The target was DOPA 4,5-dioxygenase from Vibrio: MTLPSKGFEHYHAHVYFDQSTLEKATQLRQRIADKFDLVLGRVHNKPVGPHPCWSYQVLFTQEVFEELIAWLDSHRDGLTVLLHPEAGEFLIDHTQRAGWLGEPVALNLGTKD

The starting nanobody, numbered sequentially like the target, was: EVQLLESGGGEVQPGGSLRLSCAASGFTLLYYRLSWYRQAPGKQREWVSTISARGSTSYAESVKGRFTISRDNAKNTLYLQMSSLRAEDTAVYYCAKSRVGLKPGDEDDLSWGQGTLVTVKP

All structures and binding outcomes below were predicted computationally, and none was measured.

## Variant 1: S52G+S98L

S52G+S98L left predicted binding essentially unchanged. In the binder's CDR2, Ser52 only grazed target Asp37, as did the glycine replacing it. In CDR3, Ser98 had a marginal contact with target Glu63, while leucine found no consistent partner. Little was lost or gained, and the starting sequence remained the working design.

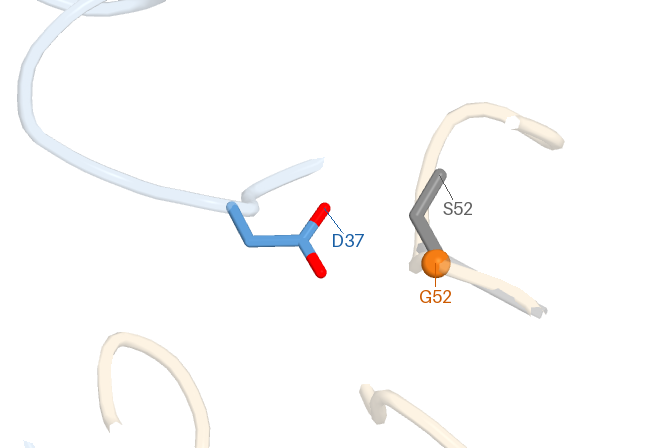
S52G beside target Asp37, with the old side chain in gray, the new in orange and the target in blue. Each close-up shows one of several predicted models, with close polar atoms joined by dashes; the description keeps to bonds found in a majority of the models.

## Variant 2: G101W+L102H

G101W+L102H, in CDR3, was predicted to be tolerated, with no clear gain, and was not kept. Gly101 had brushed target Phe36 and Asp37, whereas tryptophan packed against Phe36, Val64 and Glu67. Binder Tyr31 also gained a hydrogen bond to target His12. However, His102 gave up the leucine's packing against target Phe36 and Glu67, so one bulky residue may simply have taken over from its neighbor.

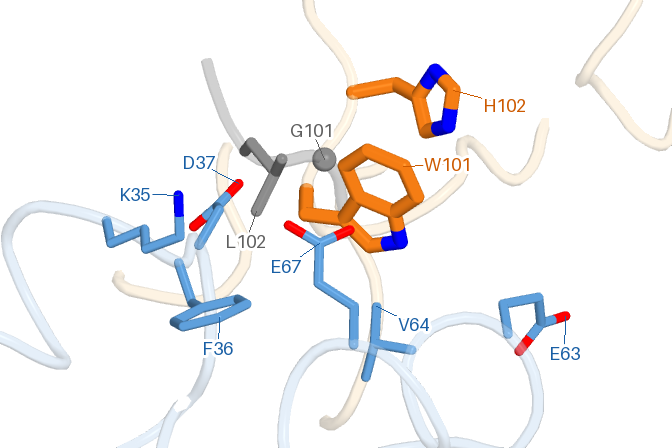
G101W+L102H with target Phe36, Asp37, Val64 and Glu67.

## Variant 3: Y31L+R33K

Y31L+R33K greatly underperformed the working design in silico. In CDR1, Tyr31 had rested against target His10, Leu59, Phe60 and Thr61, and Arg33 had formed a salt bridge with target Asp37. The variant could not be placed reliably on the target. Leucine lacks the broad aromatic ring, and lysine keeps the charge without arginine's forked hydrogen-bonding group, so either could have been responsible.

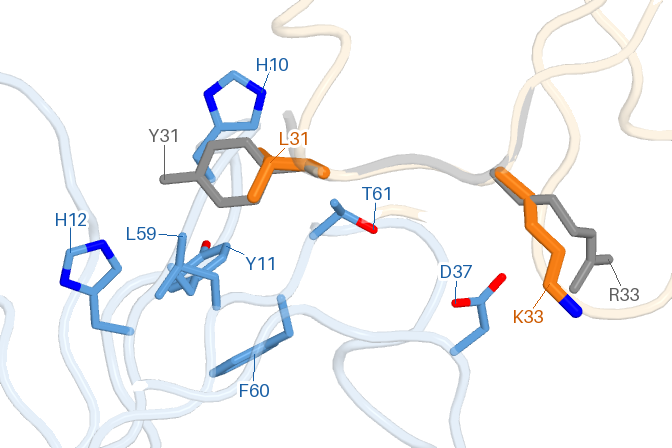
Y31L+R33K laid onto the working design's pose, with target His10, Asp37, Leu59, Phe60 and Thr61.

## Variant 4: Y32T+R99N

With Y32T+R99N, predicted binding was sharply reduced. Tyr32 in CDR1 had packed against target Thr61, while Arg99 in CDR3 only skimmed target Glu63. The new complex was too uncertain to interpret. Losing the tyrosine's more substantial contact seemed the likelier cause, although this pair alone could not establish that.

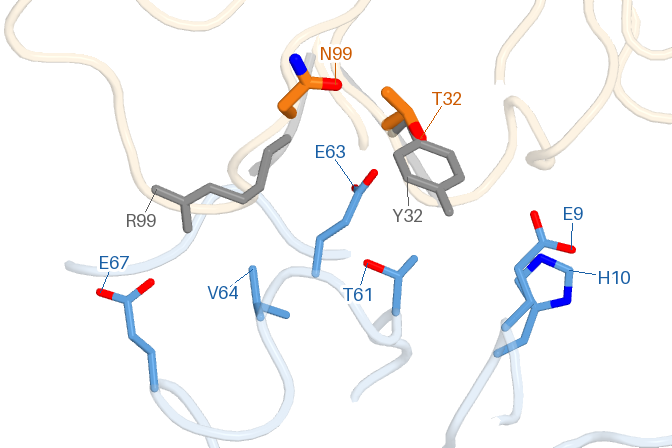
Y32T+R99N near target Thr61 and Glu63.

## Variant 5: Y31N+R99K

Y31N+R99K was a much poorer predicted binder, with no dependable binding geometry. A small, polar asparagine probably could not cover the target patch around Leu59 and Phe60 as the binder's Tyr31 had. The lysine preserved the charge of Arg99, which had lain near target Glu63, but its own effect was not isolated.

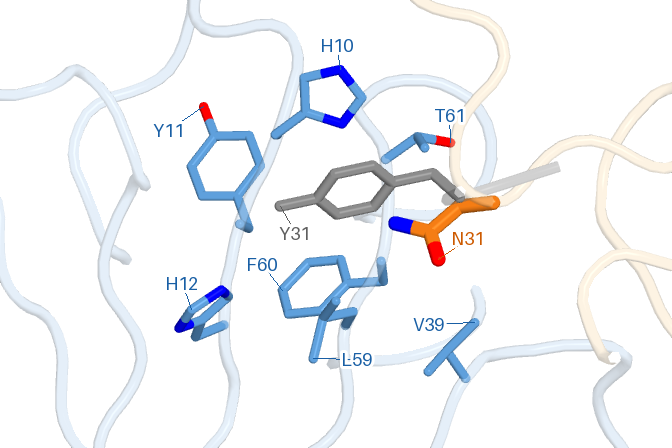
Y31N with target His10, Leu59, Phe60 and Thr61.

## Variant 6: R54N+R99N

Predicted binding was about the same with R54N+R99N, and the working design stayed. Arg54 in CDR2 had hydrogen-bonded to the target backbone at Ala33, Phe36 and Leu38 and packed against Ala33 and Leu38. The shorter asparagine made only glancing contact with target Asp37 and Leu38. The contacts did not explain why this cost so little. Because R99N was tolerated here, Y32T became the stronger suspect in variant 4.

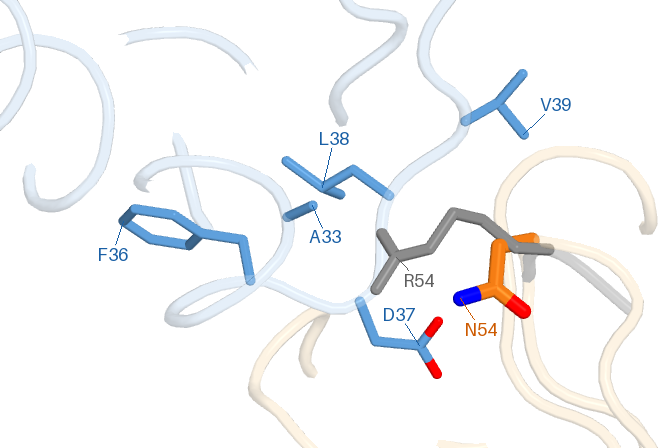
R54N with target Ala33, Phe36, Asp37 and Leu38.

## Variant 7: F27L+R54Q

F27L+R54Q outperformed the starting sequence in silico and became the working design. Gln54 kept the arginine's hydrogen bonds to the target backbone and added one from its own backbone to target Asp37. Glutamine, longer than asparagine, apparently had enough reach and needed no charge.

In CDR1, Leu27 lightly touched target His10, where phenylalanine had made no stable contact. Binder Thr28 and Tyr31 gained hydrogen bonds to target His10 and His12, respectively, while binder Leu30 lost its packing against target Leu59. Either mutation could have supplied the benefit.

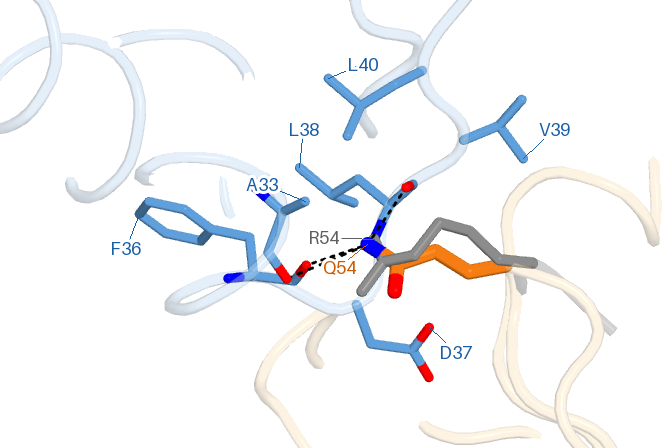
R54Q with target Ala33, Phe36, Asp37 and Leu38.

## Variant 8: A53V+L102Y

A53V+L102Y was computed to be unfavorable. In CDR2, Val53 retained alanine's backbone hydrogen bond to target Asp37 and extended its packing from Asp37 and Leu38 to Val39. Binder Tyr102 kept the leucine's contacts with target Phe36 and Glu67 and added a hydrogen bond to Glu67. Elsewhere, binder Thr28 lost its backbone bond to target His10. The added bulk may have shifted the binder, but the local contacts did not account for the decline.

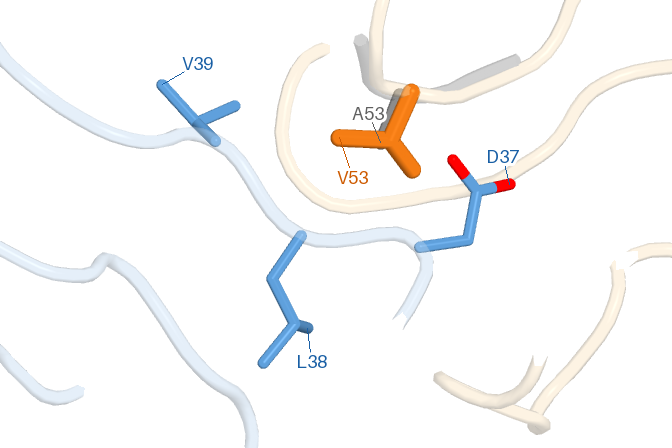
A53V beside target Asp37, Leu38 and Val39.

## Variant 9: R33T+R99K

R33T+R99K was predicted to be highly damaging and gave no trustworthy model of the complex. Binder Arg33 had paired with target Asp37, and Arg99 by now packed against target Glu63. Threonine is short and neutral and cannot form a salt bridge, a plausible cause, though the lysine may have contributed.

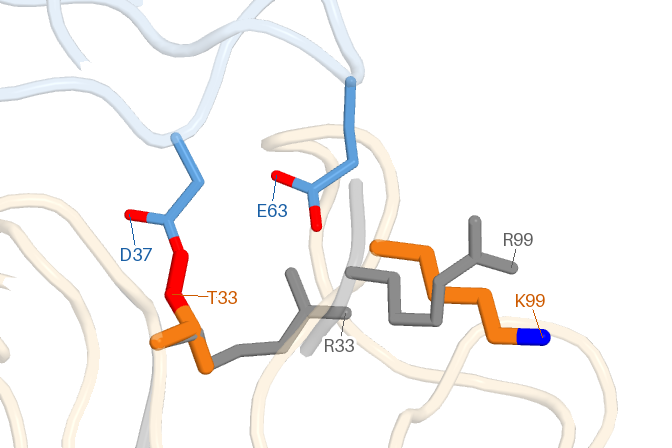
R33T+R99K with target Asp37 and Glu63.

## Variant 10: Y32N+A53I

Y32N+A53I underperformed by a wide margin in silico, and its placement was uncertain. Binder Tyr32 had been hydrogen-bonding to target Glu9 and packing against Thr61, a span that asparagine would struggle to cover. Binder Ala53 sat against target Asp37 and Leu38, where a branched isoleucine may have been too large.

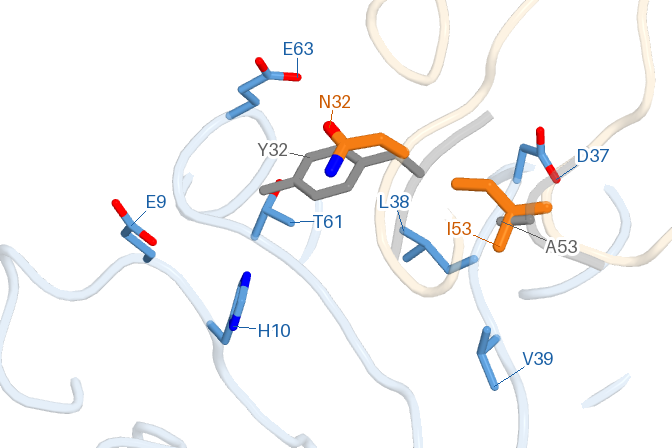
Y32N+A53I with target Glu9, Asp37, Leu38 and Thr61.

## Variant 11: Q54N+K103V

Q54N+K103V reduced predicted binding. Asn54 again fell short of hydrogen-bonding to the target backbone. In CDR3, Lys103 had bonded to the backbone of target Ala33 and lain along Asp34, Lys35 and Phe36. Valine kept the Lys35 and Phe36 packing and made a backbone-to-backbone bond with Lys35. Binder Leu30 and Arg33 gained packing, while Arg99 lost it. Since Asn54 had been tolerated in variant 6, the cost may have come from losing the lysine, giving up a benefit of glutamine, or both.

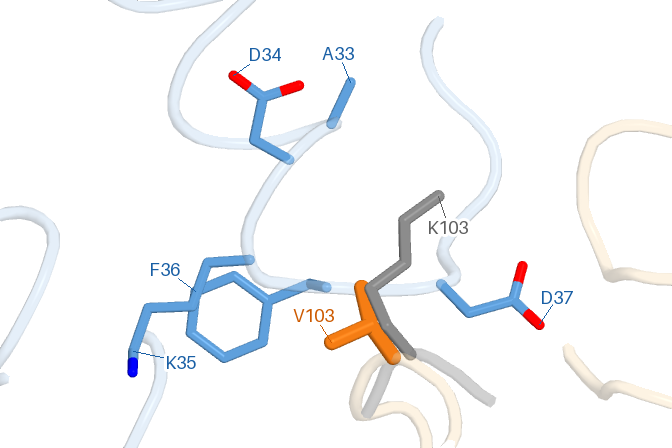
K103V with target Ala33, Asp34, Lys35 and Phe36.

## Variant 12: Y32Q+R99K

Y32Q+R99K was computed to be strongly unfavorable, leaving no reliable contacts to inspect. Glutamine can donate a hydrogen bond, as binder Tyr32 had to target Glu9, but has no ring to lay against Thr61. This suggested that polarity alone was insufficient, with the caveat that R99K, beside target Glu63, was again present.

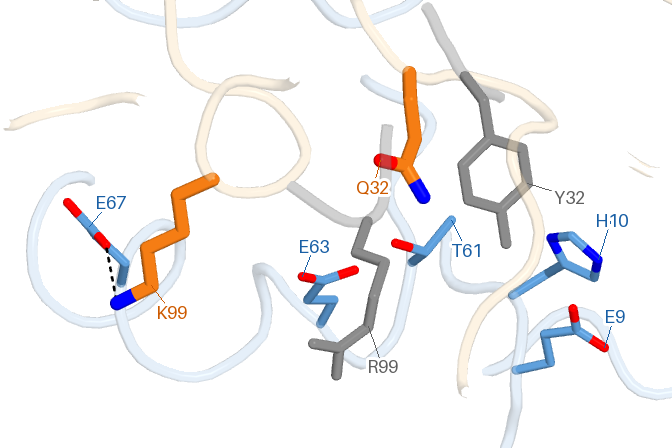
Y32Q+R99K near target Glu9, Thr61 and Glu63.

## Variant 13: Y31S+A53L

Y31S+A53L made a far poorer predicted binder that did not settle convincingly on the target. Serine removed the binder ring that had covered target His10, Leu59, Phe60 and Thr61 and carried a hydroxyl out to His12. Leucine enlarged binder position 53 beside target Asp37 and Leu38. The pair may have left a gap at one site and crowded the other.

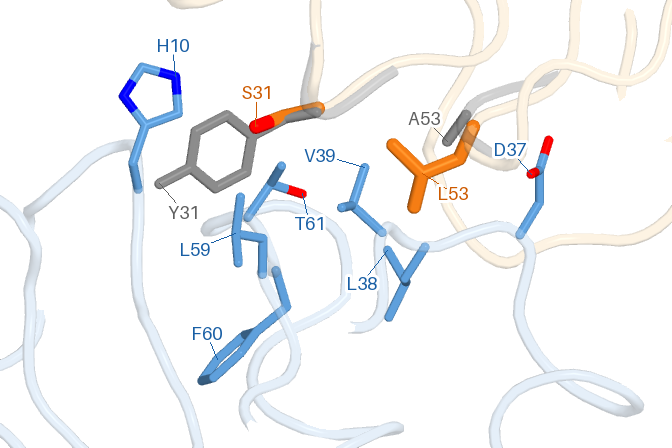
Y31S+A53L laid onto the working design's pose, with target His10, Asp37, Leu38, Leu59 and Phe60.

## Variant 14: R33Y+G101K

Predicted binding was greatly reduced by R33Y+G101K, and the binder's position was poorly defined. Both original residues had engaged target Asp37, Arg33 through its salt bridge and Gly101 through a hydrogen bond between backbones. Tyrosine removed the charge, and a lysine in CDR3 apparently could not make up for it. Replacing glycine may also have restricted the loop's shape.

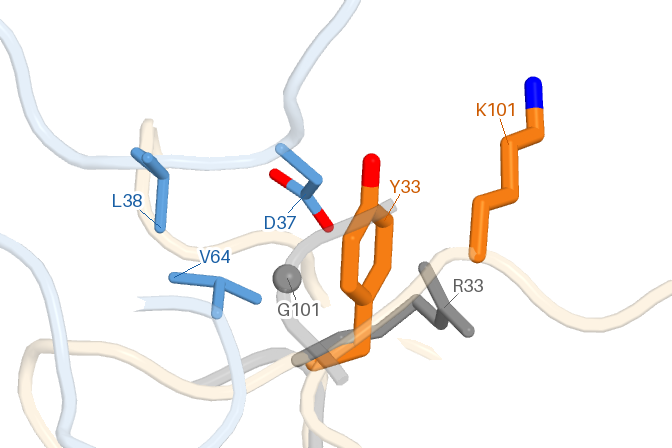
R33Y+G101K laid onto the working design's pose, with target Asp37, Leu38 and Val64.

## Variant 15: L29I+V100S

L29I+V100S greatly improved predicted binding and became the working design. In CDR3, Val100 had only brushed target Glu63 and Val64. Serine packed against target Thr61 and Glu63, hydrogen-bonded to Thr61 and bonded through its backbone to Glu63. A small hydroxyl side chain suits such polar neighbors and probably drove the gain, although an indirect effect of L29I remained possible. Neither residue at that CDR1 position contacted the target consistently.

The gain came despite the loss of binder Thr28's and Tyr31's hydrogen bonds to target His10 and His12, and of Arg33's salt bridge to target Asp37. That bridge alone therefore may not explain the earlier results at position 33.

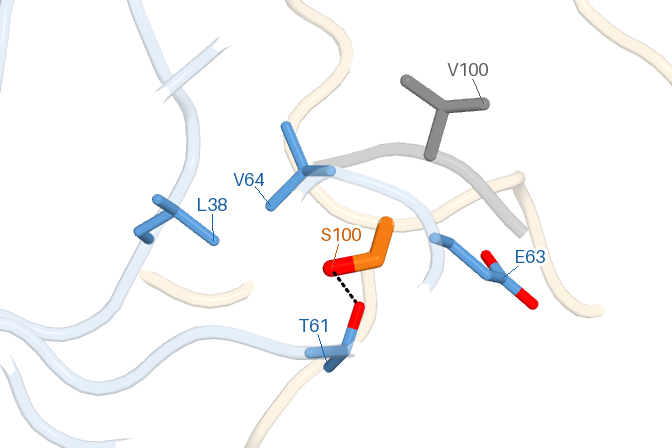
V100S with target Thr61, Glu63 and Val64.

## Variant 16: Y32R+A53N

Y32R+A53N was predicted to be severely damaging, and no credible arrangement emerged. Binder Tyr32 now touched target Thr61 and Glu63 only lightly, so direct contacts offered little explanation there, though its ring may have supported the loop. Asparagine again enlarged binder position 53, possibly disturbing alanine's packing and backbone bond with target Asp37.

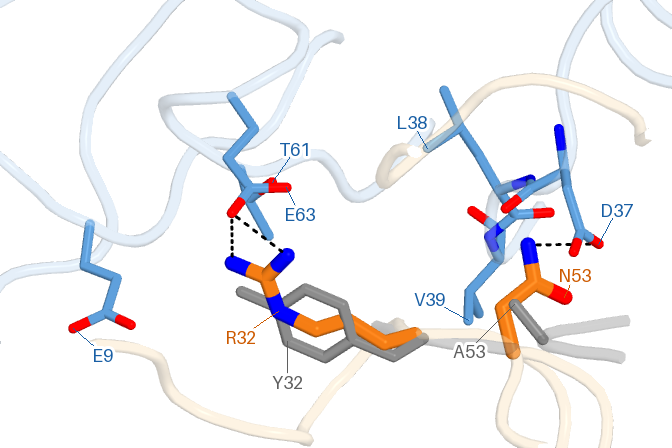
Y32R+A53N with target Asp37, Thr61 and Glu63.

## Variant 17: L102Y+D106S

L102Y+D106S was predicted to be advantageous and was carried forward. Binder Leu102 had been left grazing target Asp37, whereas tyrosine packed against Val64 and Glu67 and hydrogen-bonded to Glu67. Neither Asp106 nor Ser106 in CDR3 had a stable target contact, though removing a negative charge might help near an acidic surface.

Binder Arg33 regained its bridge to target Asp37, and Tyr32 packed against and bonded to target Glu63, which lost its bridge to binder Lys97. L102Y had also appeared in variant 8, so its partner mutation or the surrounding design presumably made the difference.

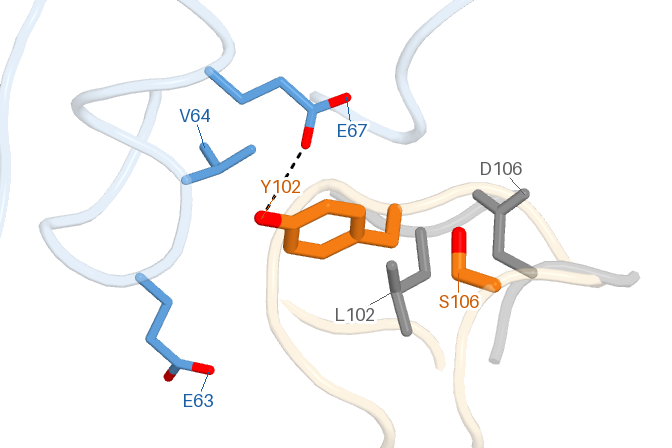
L102Y+D106S with target Glu63, Val64 and Glu67.

## Variant 18: Q54K+S100N

Q54K+S100N heavily underperformed the new working design in silico. Binder Lys54 lost glutamine's hydrogen bonds and only skirted target Ala33, Asp37 and Leu38. Binder Asn100 remained well engaged, bonding to target Thr61 and Glu63 and packing against Phe60 and Thr61. Meanwhile, binder Tyr32 moved from target Glu63 to Glu9 and Thr61, Leu30 left target Val39, and Thr28 met target His10. The contacts pointed toward Q54K, but similar losses were tolerated in variant 6, so S100N may have shared the cost.

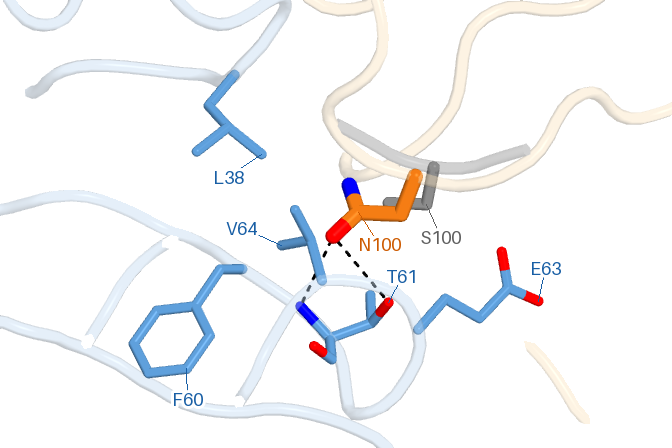
S100N with target Phe60, Thr61 and Glu63.

## Variant 19: T28S+Y102D

T28S+Y102D was a poorer predicted binder. Aspartate replaced the packing and hydrogen bond of binder Tyr102 with a negative charge close to target Glu67, making repulsion a likely cause. In CDR1, Ser28 formed a backbone bond to target His10, which threonine had only grazed. Binder Tyr31 regained its bond to target His12, and Tyr32 again traded target Glu63 for Glu9 and Thr61.

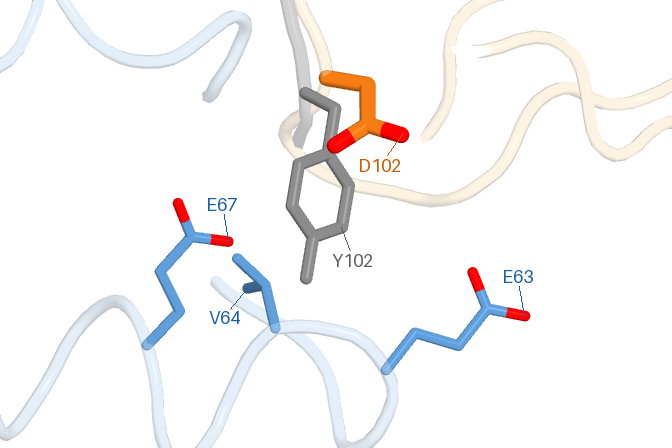
Y102D beside target Glu63, Val64 and Glu67.

## The final design and what the predictions favored

The best design overall was variant 17, carrying F27L+L29I+R54Q+V100S+L102Y+D106S. It was a far better predicted binder than the start, and its interface was modelled with confidence.

Its sequence was: EVQLLESGGGEVQPGGSLRLSCAASGLTILYYRLSWYRQAPGKQREWVSTISAQGSTSYAESVKGRFTISRDNAKNTLYLQMSSLRAEDTAVYYCAKSRSGYKPGSEDDLSWGQGTLVTVKP

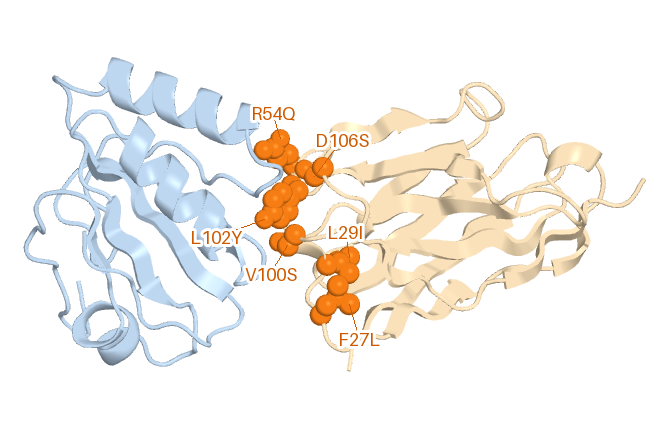
The final complex, with the target pale blue, the binder pale orange and side chains that differ from the start as orange spheres.

The predictions favored a binder that held two regions of the target. Along target Ala33 to Val39, they favored binder Arg33 opposite Asp37, Leu30 against Val39, a small Ala53, and a Gln54 long enough to bond to the target backbone. Binder Gly101 added a backbone bond, although tryptophan was tolerated there in an early design, and the long Lys103 lay along the same stretch.

Around target Leu59 to Glu67, they favored aromatic rings and uncharged hydrogen-bond donors: binder Tyr31 over the His10 and Leu59 to Thr61 patch, Tyr32 at Glu63, a small polar Ser100 at Thr61 and Glu63, and Tyr102 at Val64 and Glu67.

The predictions argued against replacing binder Tyr31, Tyr32 or Arg33, enlarging Ala53, exchanging Gln54 for asparagine or lysine, and placing an acidic side chain beside target Glu67. Extra contacts alone did not guarantee better predicted binding. Because every variant paired two mutations, these preferences for individual positions remain inferences.